# A nanobody against a Bacillota DUF3892 protein

How does a binder grip greasy side chains when charged ones lie all around them? Our target, a DUF3892 domain-containing protein from Bacillota, offers helical leucine, isoleucine and phenylalanine amid lysines and acids. Covering the former sheds water favorably, while burying the latter without partners is costly.

All structures and outcomes here are computed predictions, and real binding may differ.

Target sequence: MADYYIHAVNQEKDVIKKVKTCTSYTSSGPGYSTEKTRTSVELDIDIFKKTIYTIYKNSNGNWTLGAKVITEKVDGKTYIKTEANGKKCDNLDNIEQY

Starting nanobody: EVQLVESGGGLVQPGGSLRLSCAASGRTLSTYTVGWFRQAPGQEREFVALIRWGGGKTDYSDSAKGRFTISRDNAKNTVYLQMNSLKPEDTGVYFCAAYDNLLADFAYWGQGTQVTVSS

Modelled complex:
Amino acid sequence: MADYYIHAVNQEKDVIKKVKTCTSYTSSGPGYSTEKTRTSVELDIDIFKKTIYTIYKNSNGNWTLGAKVITEKVDGKTYIKTEANGKKCDNLDNIEQY
Amino acid sequence: EVQLVESGGGLVQPGGSLRLSCAASGRTLSTYTVGWFRQAPGQEREFVALIRWGGGKTDYSDSAKGRFTISRDNAKNTVYLQMNSLKPEDTGVYFCAAYDNLLADFAYWGQGTQVTVSS
């Protein structure tokens, strides 16, 4: 059960600036979408303790549940990433860029 | 909706102190979660501290814990950030922002106040 889903990311170089979120989706796509800043996502996870997952369009064209979104601190900097993706930087796997 | 104006920034030596103020008009801040954020040149805006509506529970970034204190004065419709033991890495523009429950995000931002910590 997720509080919301991230379905698109605005990422410049290796830094996520903002994301698009929704509270519901079907195989046809995300429901009503809103934009949140990177900082708000960090606070949602670390302070407000919200549960957040990615969703993405698979190779069959269907939208499906991705991985849990977490924060990770590396060298004093906090990164937003999917759980267990092994990255040491901002990385929400292969969700849509915008 | 709510308009926010920051003040209290300036030039200060390392180890010094500043108190920033976030004064509101249009609406009372007592019903908002209010946060302080900062941005150094070439850096992303980062969270510093927040104070929640109601009981005033506070949260701090790791860099702010033990040095900064956020507080609220409802009579003056103002939120403060007391910054002690300032370091050069605290240099930046400090913004206050108010959280909009309907948007589920910080939606109302001030123009910012410059804090410069240099020897």

Numbering runs sequentially along each chain, not by an antibody scheme. Every substitution is in the binder, and each mutant is compared with the working design, the best so far.

## 1. A104W and F106N

Q: In CDR3, A104 makes a backbone hydrogen bond to target K36, and F106 rests against target L43. Is the predicted effect of A104W with F106N on affinity positive, negative, or null?

A: Negative. No reliable binding arrangement emerges. Asparagine may cover leucine poorly, or tryptophan may crowd its neighbors.

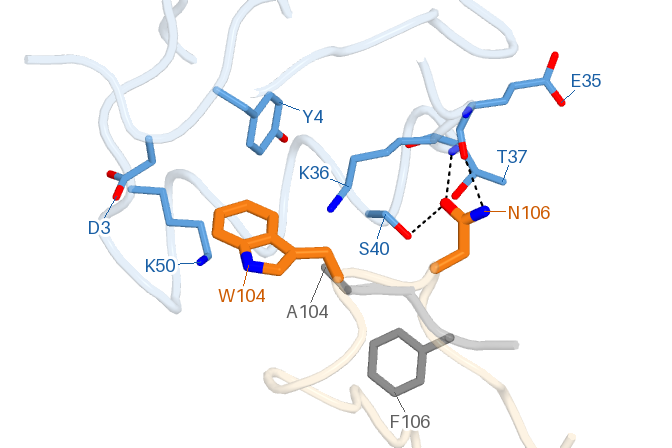
A104W and F106N near target K36, S40 and K50, with old side chains gray, new ones orange and target residues blue. These views use one predicted model apiece and draw its polar contacts as dashes; the discussion ignores those that don't recur across predictions.

## 2. D105N and A107G

Q: In CDR3, D105 hydrogen-bonds to target S40, while A107 has no lasting contact. True or false: D105N with A107G is predicted to favor binding.

A: False; it is predicted to disfavor binding, and the docking becomes uncertain. Losing a negative charge near target K36 could contribute.

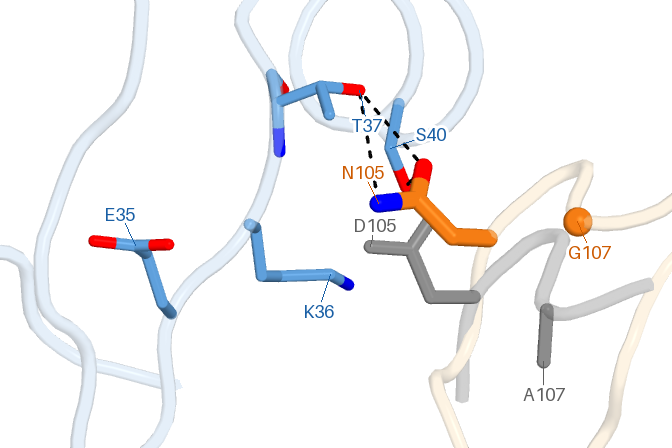
D105N and A107G beside target K36, T37 and S40.

## 3. N101R and D105N

Q: N101, in CDR3, has no regular target partner, and D105 bonds to target S40. Do you expect N101R with D105N to push affinity up or down?

A: Down, in the prediction, with no dependable placement. The two mutants carrying D105N cast suspicion on it, though neither isolates it.

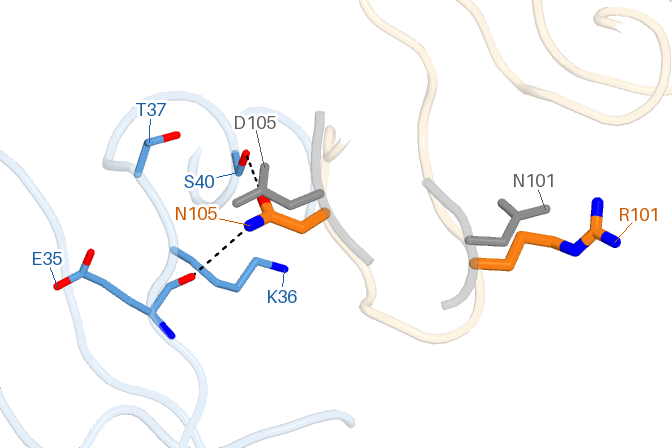
N101R and D105N near target E35, K36 and S40.

## 4. D59S and F106Y

Q: D59, in CDR2, lies against target I47, and F106 against target L43. Is the mutant with D59S and F106Y likely to gain or lose affinity?

A: It is predicted to lose affinity, and its position is unresolved. Serine may be too short, or tyrosine's hydroxyl awkward to bury.

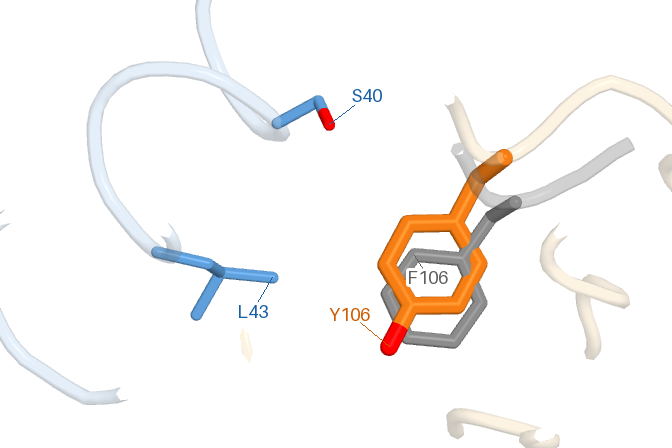
F106Y with target S40 and L43.

## 5. N101R and A104Q

Q: N101 has no steady contact, and A104 bonds to target K36 through its backbone. If built, would N101R with A104Q be expected to outbind the working design?

A: Most likely, yes, so both are carried forward. Q104 keeps the backbone bond and R101 finds no steady partner, leaving the gain unexplained by contacts.

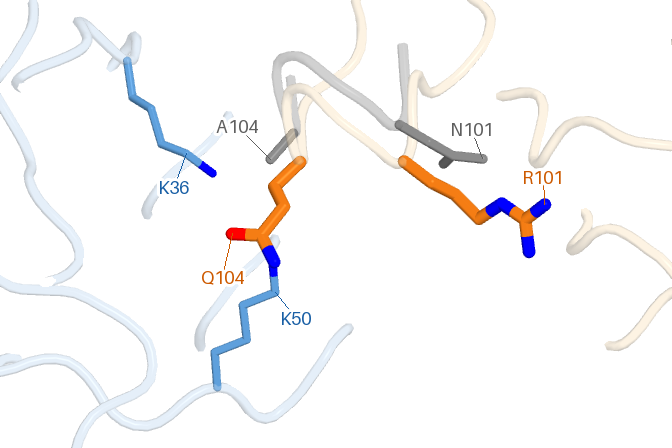
N101R and A104Q near target K36 and K50.

## 6. R52I and D105S

Q: R52, in CDR2, hydrogen-bonds to the backbone of target I47, and D105 to target S40. How do R52I and D105S change predicted binding?

A: They erode it severely, leaving no convincing complex. Branched isoleucine may fit badly, or serine may lack aspartate's reach and charge.

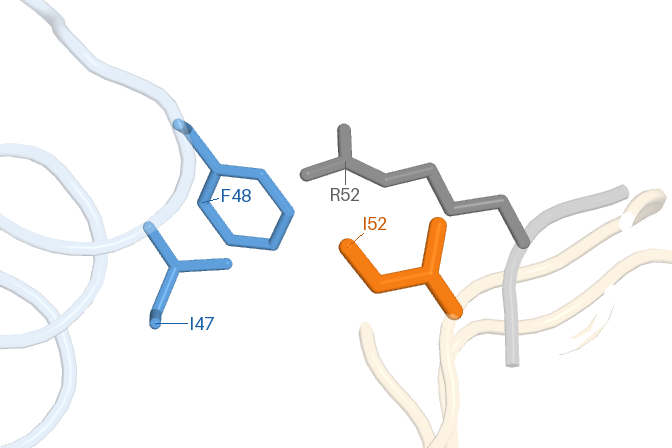
R52I beside target I47 and F48.

## 7. Q104E and D105T

Q: Q104 holds the backbone bond to target K36, and D105 the bond to target S40. Is the modelled effect of Q104E with D105T positive, negative, or null?

A: Strongly negative, with no trustworthy docking. The loop keeps its net charge, so the placement and shape of its polar groups probably matter.

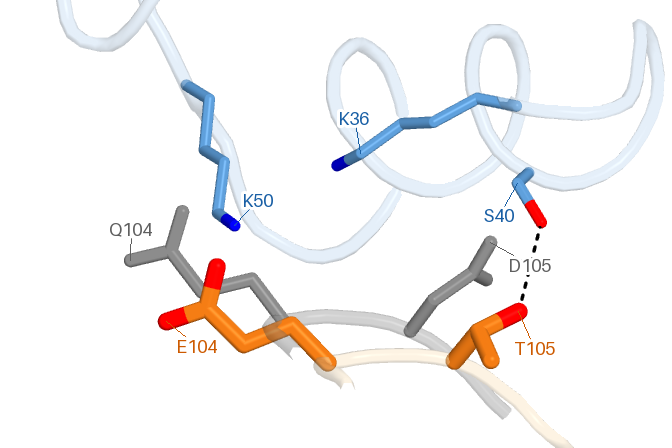
Q104E and D105T with target K36, S40 and K50.

## 8. D59Y and F106R

Q: D59 touches target I47, and F106 now meets target L43 and F48. True or false: D59Y with F106R is expected to favor binding.

A: False; predicted binding is far weaker, and the orientation unsettled. Arginine plausibly brings charge onto a greasy surface, though tyrosine's bulk could also interfere.

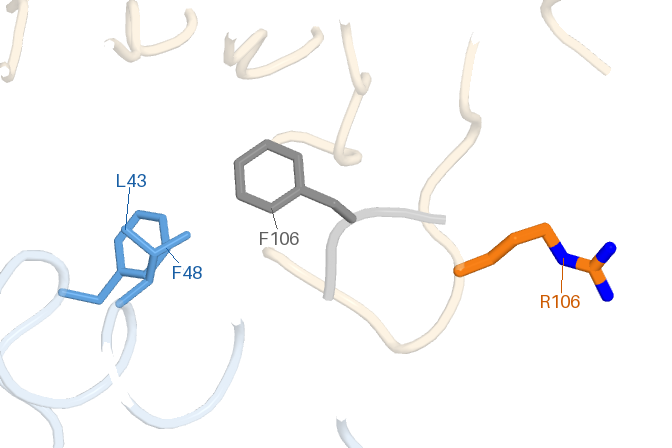
F106R, overlaid on the earlier design's pose, near target L43 and F48.

## 9. R52H and A107G

Q: R52 bonds to the backbone of target I47, while A107 lacks a steady contact. In your view, do R52H and A107G move predicted affinity up or down?

A: Up, and both join the working design. H52 only grazes target I47 and F48, but binder L50 now meets target I47 and Q104 hydrogen-bonds to target K50. A smaller residue at 52 or a more flexible CDR3 may let the surfaces settle together.

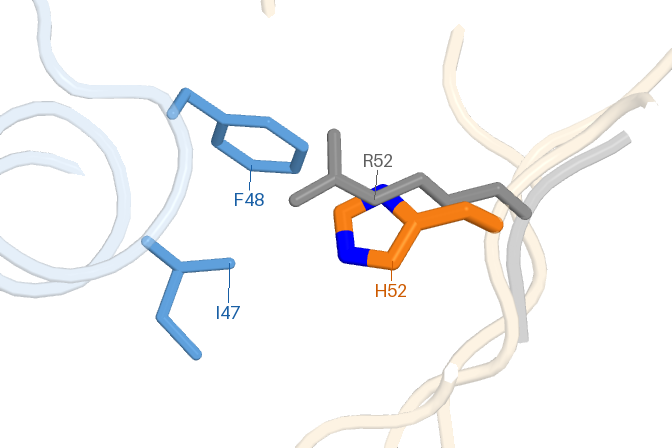
R52H next to target I47 and F48.

## 10. W53R and D105N

Q: W53, in CDR2, has no consistent contact; D105 leans on target K36 and bonds to target S40. Should W53R with D105N gain or lose affinity?

A: Likely neither; predicted affinity holds, and the working design stays. N105 keeps both contacts, and R53 makes no steady one. Binder Y99 trades its bond to target K50 for one to target D44, and Q104 reaches target D3 and leans on target K50, while framework packing on target T39 and K17 slips. Charge at 105 seems dispensable here, unless W53R masks a cost.

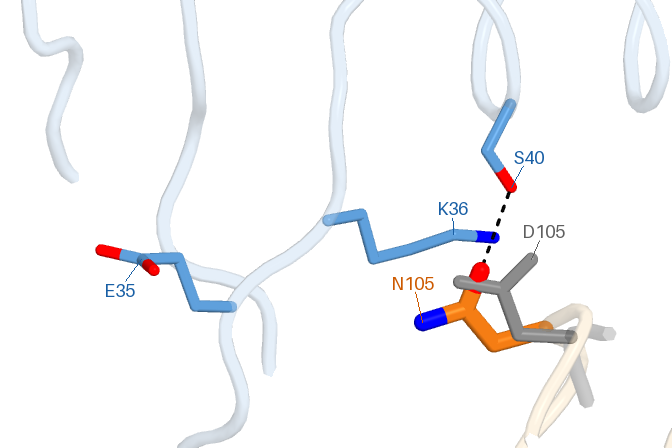
D105N with target E35, K36 and S40.

## 11. D59E and F106E

Q: D59 sits against target I47, and F106 against target F48. Would a mutant with D59E and F106E be expected to bind better than the working design?

A: Probably not; it falls far short in the prediction and finds no definite seat. D59E is chemically mild, so an acid replacing the aromatic ring is the likelier cause.

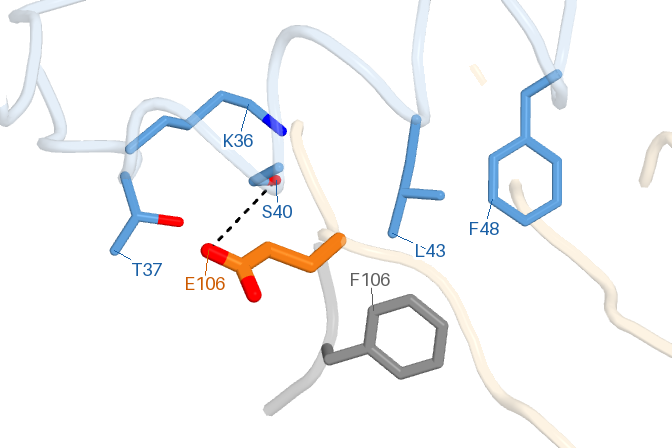
F106E near target S40, L43 and F48.

## 12. Y99T and F106W

Q: Y99, in CDR3, and F106 both touch target F48, and Y99 also bonds to target K50. Briefly, what do Y99T and F106W do to modelled binding?

A: They weaken it greatly, and the complex becomes doubtful. Threonine probably cannot span tyrosine's contacts, and tryptophan may be too large.

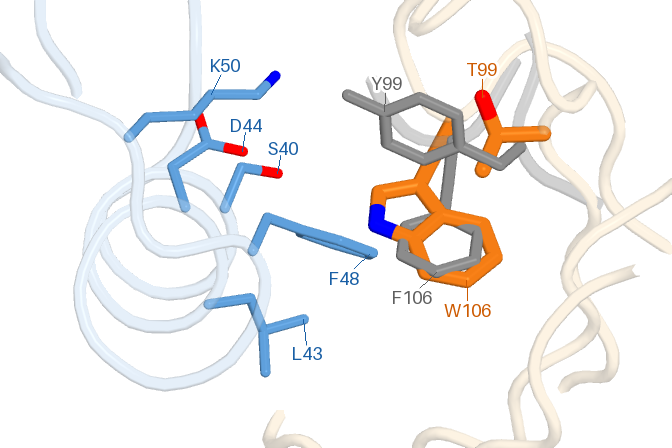
Y99T and F106W, superimposed on the earlier design's pose, near target L43, D44, F48 and K50.

## 13. D59S and Q104E

Q: D59 contacts target I47; Q104 bonds to target K50 and, through backbone, to target K36. Is the computed effect of D59S with Q104E positive, negative, or null?

A: Sharply negative, without a credible arrangement. Glutamate might seem suited to lysines, but it loses glutamine's side-chain hydrogen-bond donor and approaches target D3. D59S could equally be responsible.

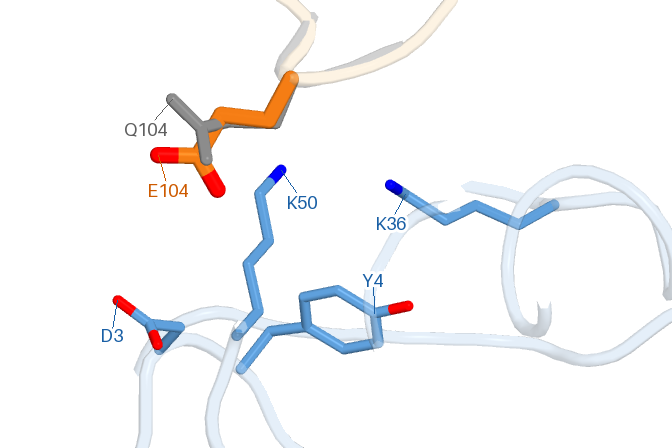
Q104E, laid onto the earlier design's pose, among target D3, Y4, K36 and K50.

## 14. T33S and W53R

Q: T33, in CDR1, just brushes target F48, and W53 has no steady partner. True or false: T33S with W53R is predicted to favor binding.

A: True, and both are kept. S33 and binder L50 now nestle against target F48, while R53 still has no steady contact. Y99 bonds to target D44 and Q104 to the backbone of target D3, as framework contacts with target T39 and packing on target K17 fade. Removing a methyl group may make room for the target's ring, but neither substitution is tested alone.

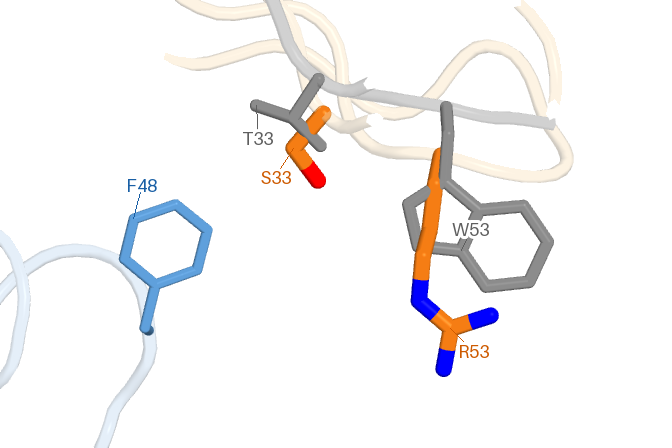
T33S and W53R, shown with target F48.

## 15. D59S and F106Y

Q: In this working design, D59 meets target I47 and F106 covers target L43 and F48. Would you expect D59S with F106Y to send affinity up or down?

A: Far down, by the prediction, with the placement again uncertain. The intervening changes apparently do not accommodate a shorter residue at 59 together with a hydroxyl at 106.

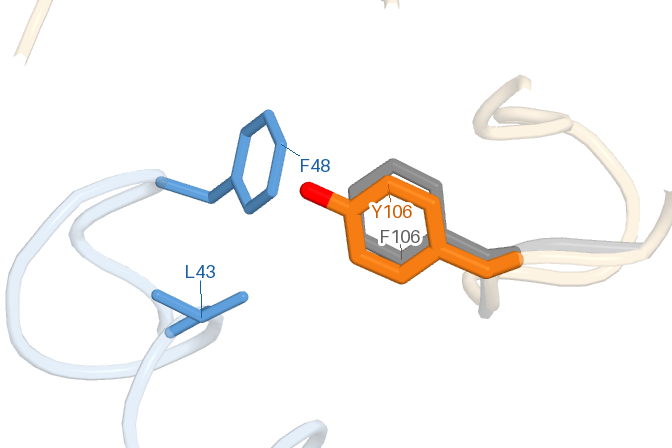
F106Y beside target L43 and F48.

## 16. D59N and D105Y

Q: D59 touches target I47; D105 forms a salt bridge with target K36 and a hydrogen bond with target S40. Is D59N with D105Y likely to gain or lose affinity?

A: The prediction is a loss, so neither is kept. N59 still touches target I47, but Y105 abandons both polar contacts to lie against target T34. New contacts from binder Y99, L103 and Q104, to target K50, K36 and Y4 respectively, apparently fail to compensate.

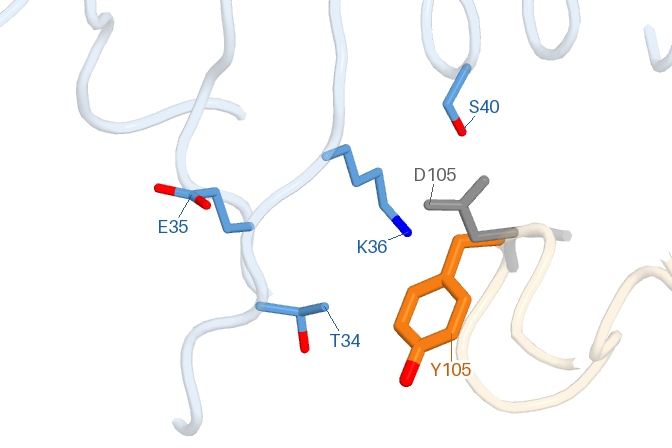
D105Y near target T34, K36 and S40.

## What this target wants

The best design is mutant 14, carrying T33S, R52H, W53R, N101R, A104Q and A107G. It has a confidently modelled interface and is predicted to bind far better than the start.

Final nanobody: EVQLVESGGGLVQPGGSLRLSCAASGRTLSTYSVGWFRQAPGQEREFVALIHRGGGKTDYSDSAKGRFTISRDNAKNTVYLQMNSLKPEDTGVYFCAAYDRLLQDFGYWGQGTQVTVSS

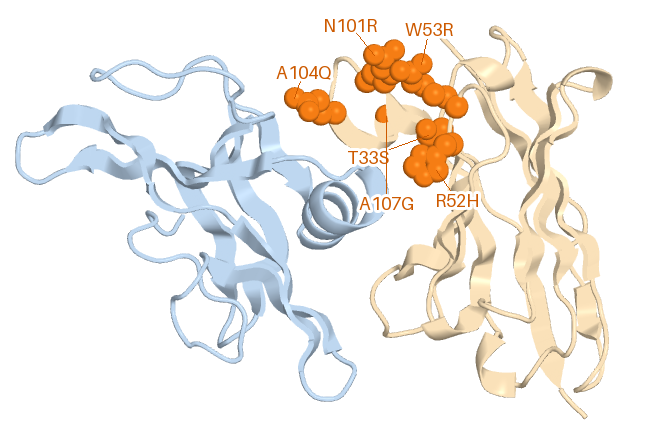
The final complex, with the target pale blue, the binder pale orange and side chains that differ from the start as orange spheres.

The predictions favor close coverage of the target's hydrophobic helix. Binder F37, F47 and F106 cover target L43; binder F47 and D59 meet target I47; and binder S33, L50, H52, Y99 and F106 surround target F48. That suggests a small side chain at 33, a compact ring at 52, tyrosine at 99 and phenylalanine at 106.

Around this core, they favor well-placed polar partners. Binder Y99 bonds to target D44, neutral Q104 links target D3, K36 and K50, and D105 engages target K36 and S40. Framework E44 and D62 form salt bridges with target K17 and K73, respectively. Binder R53, R101 and G107 accompany gains without steady contacts of their own.

The predictions discourage replacing F106 or D59, putting glutamate or tryptophan at 104, and straying from aspartate at 105, where only asparagine is tolerated, and only in one setting. Because substitutions always come in pairs, these warnings remain inferences.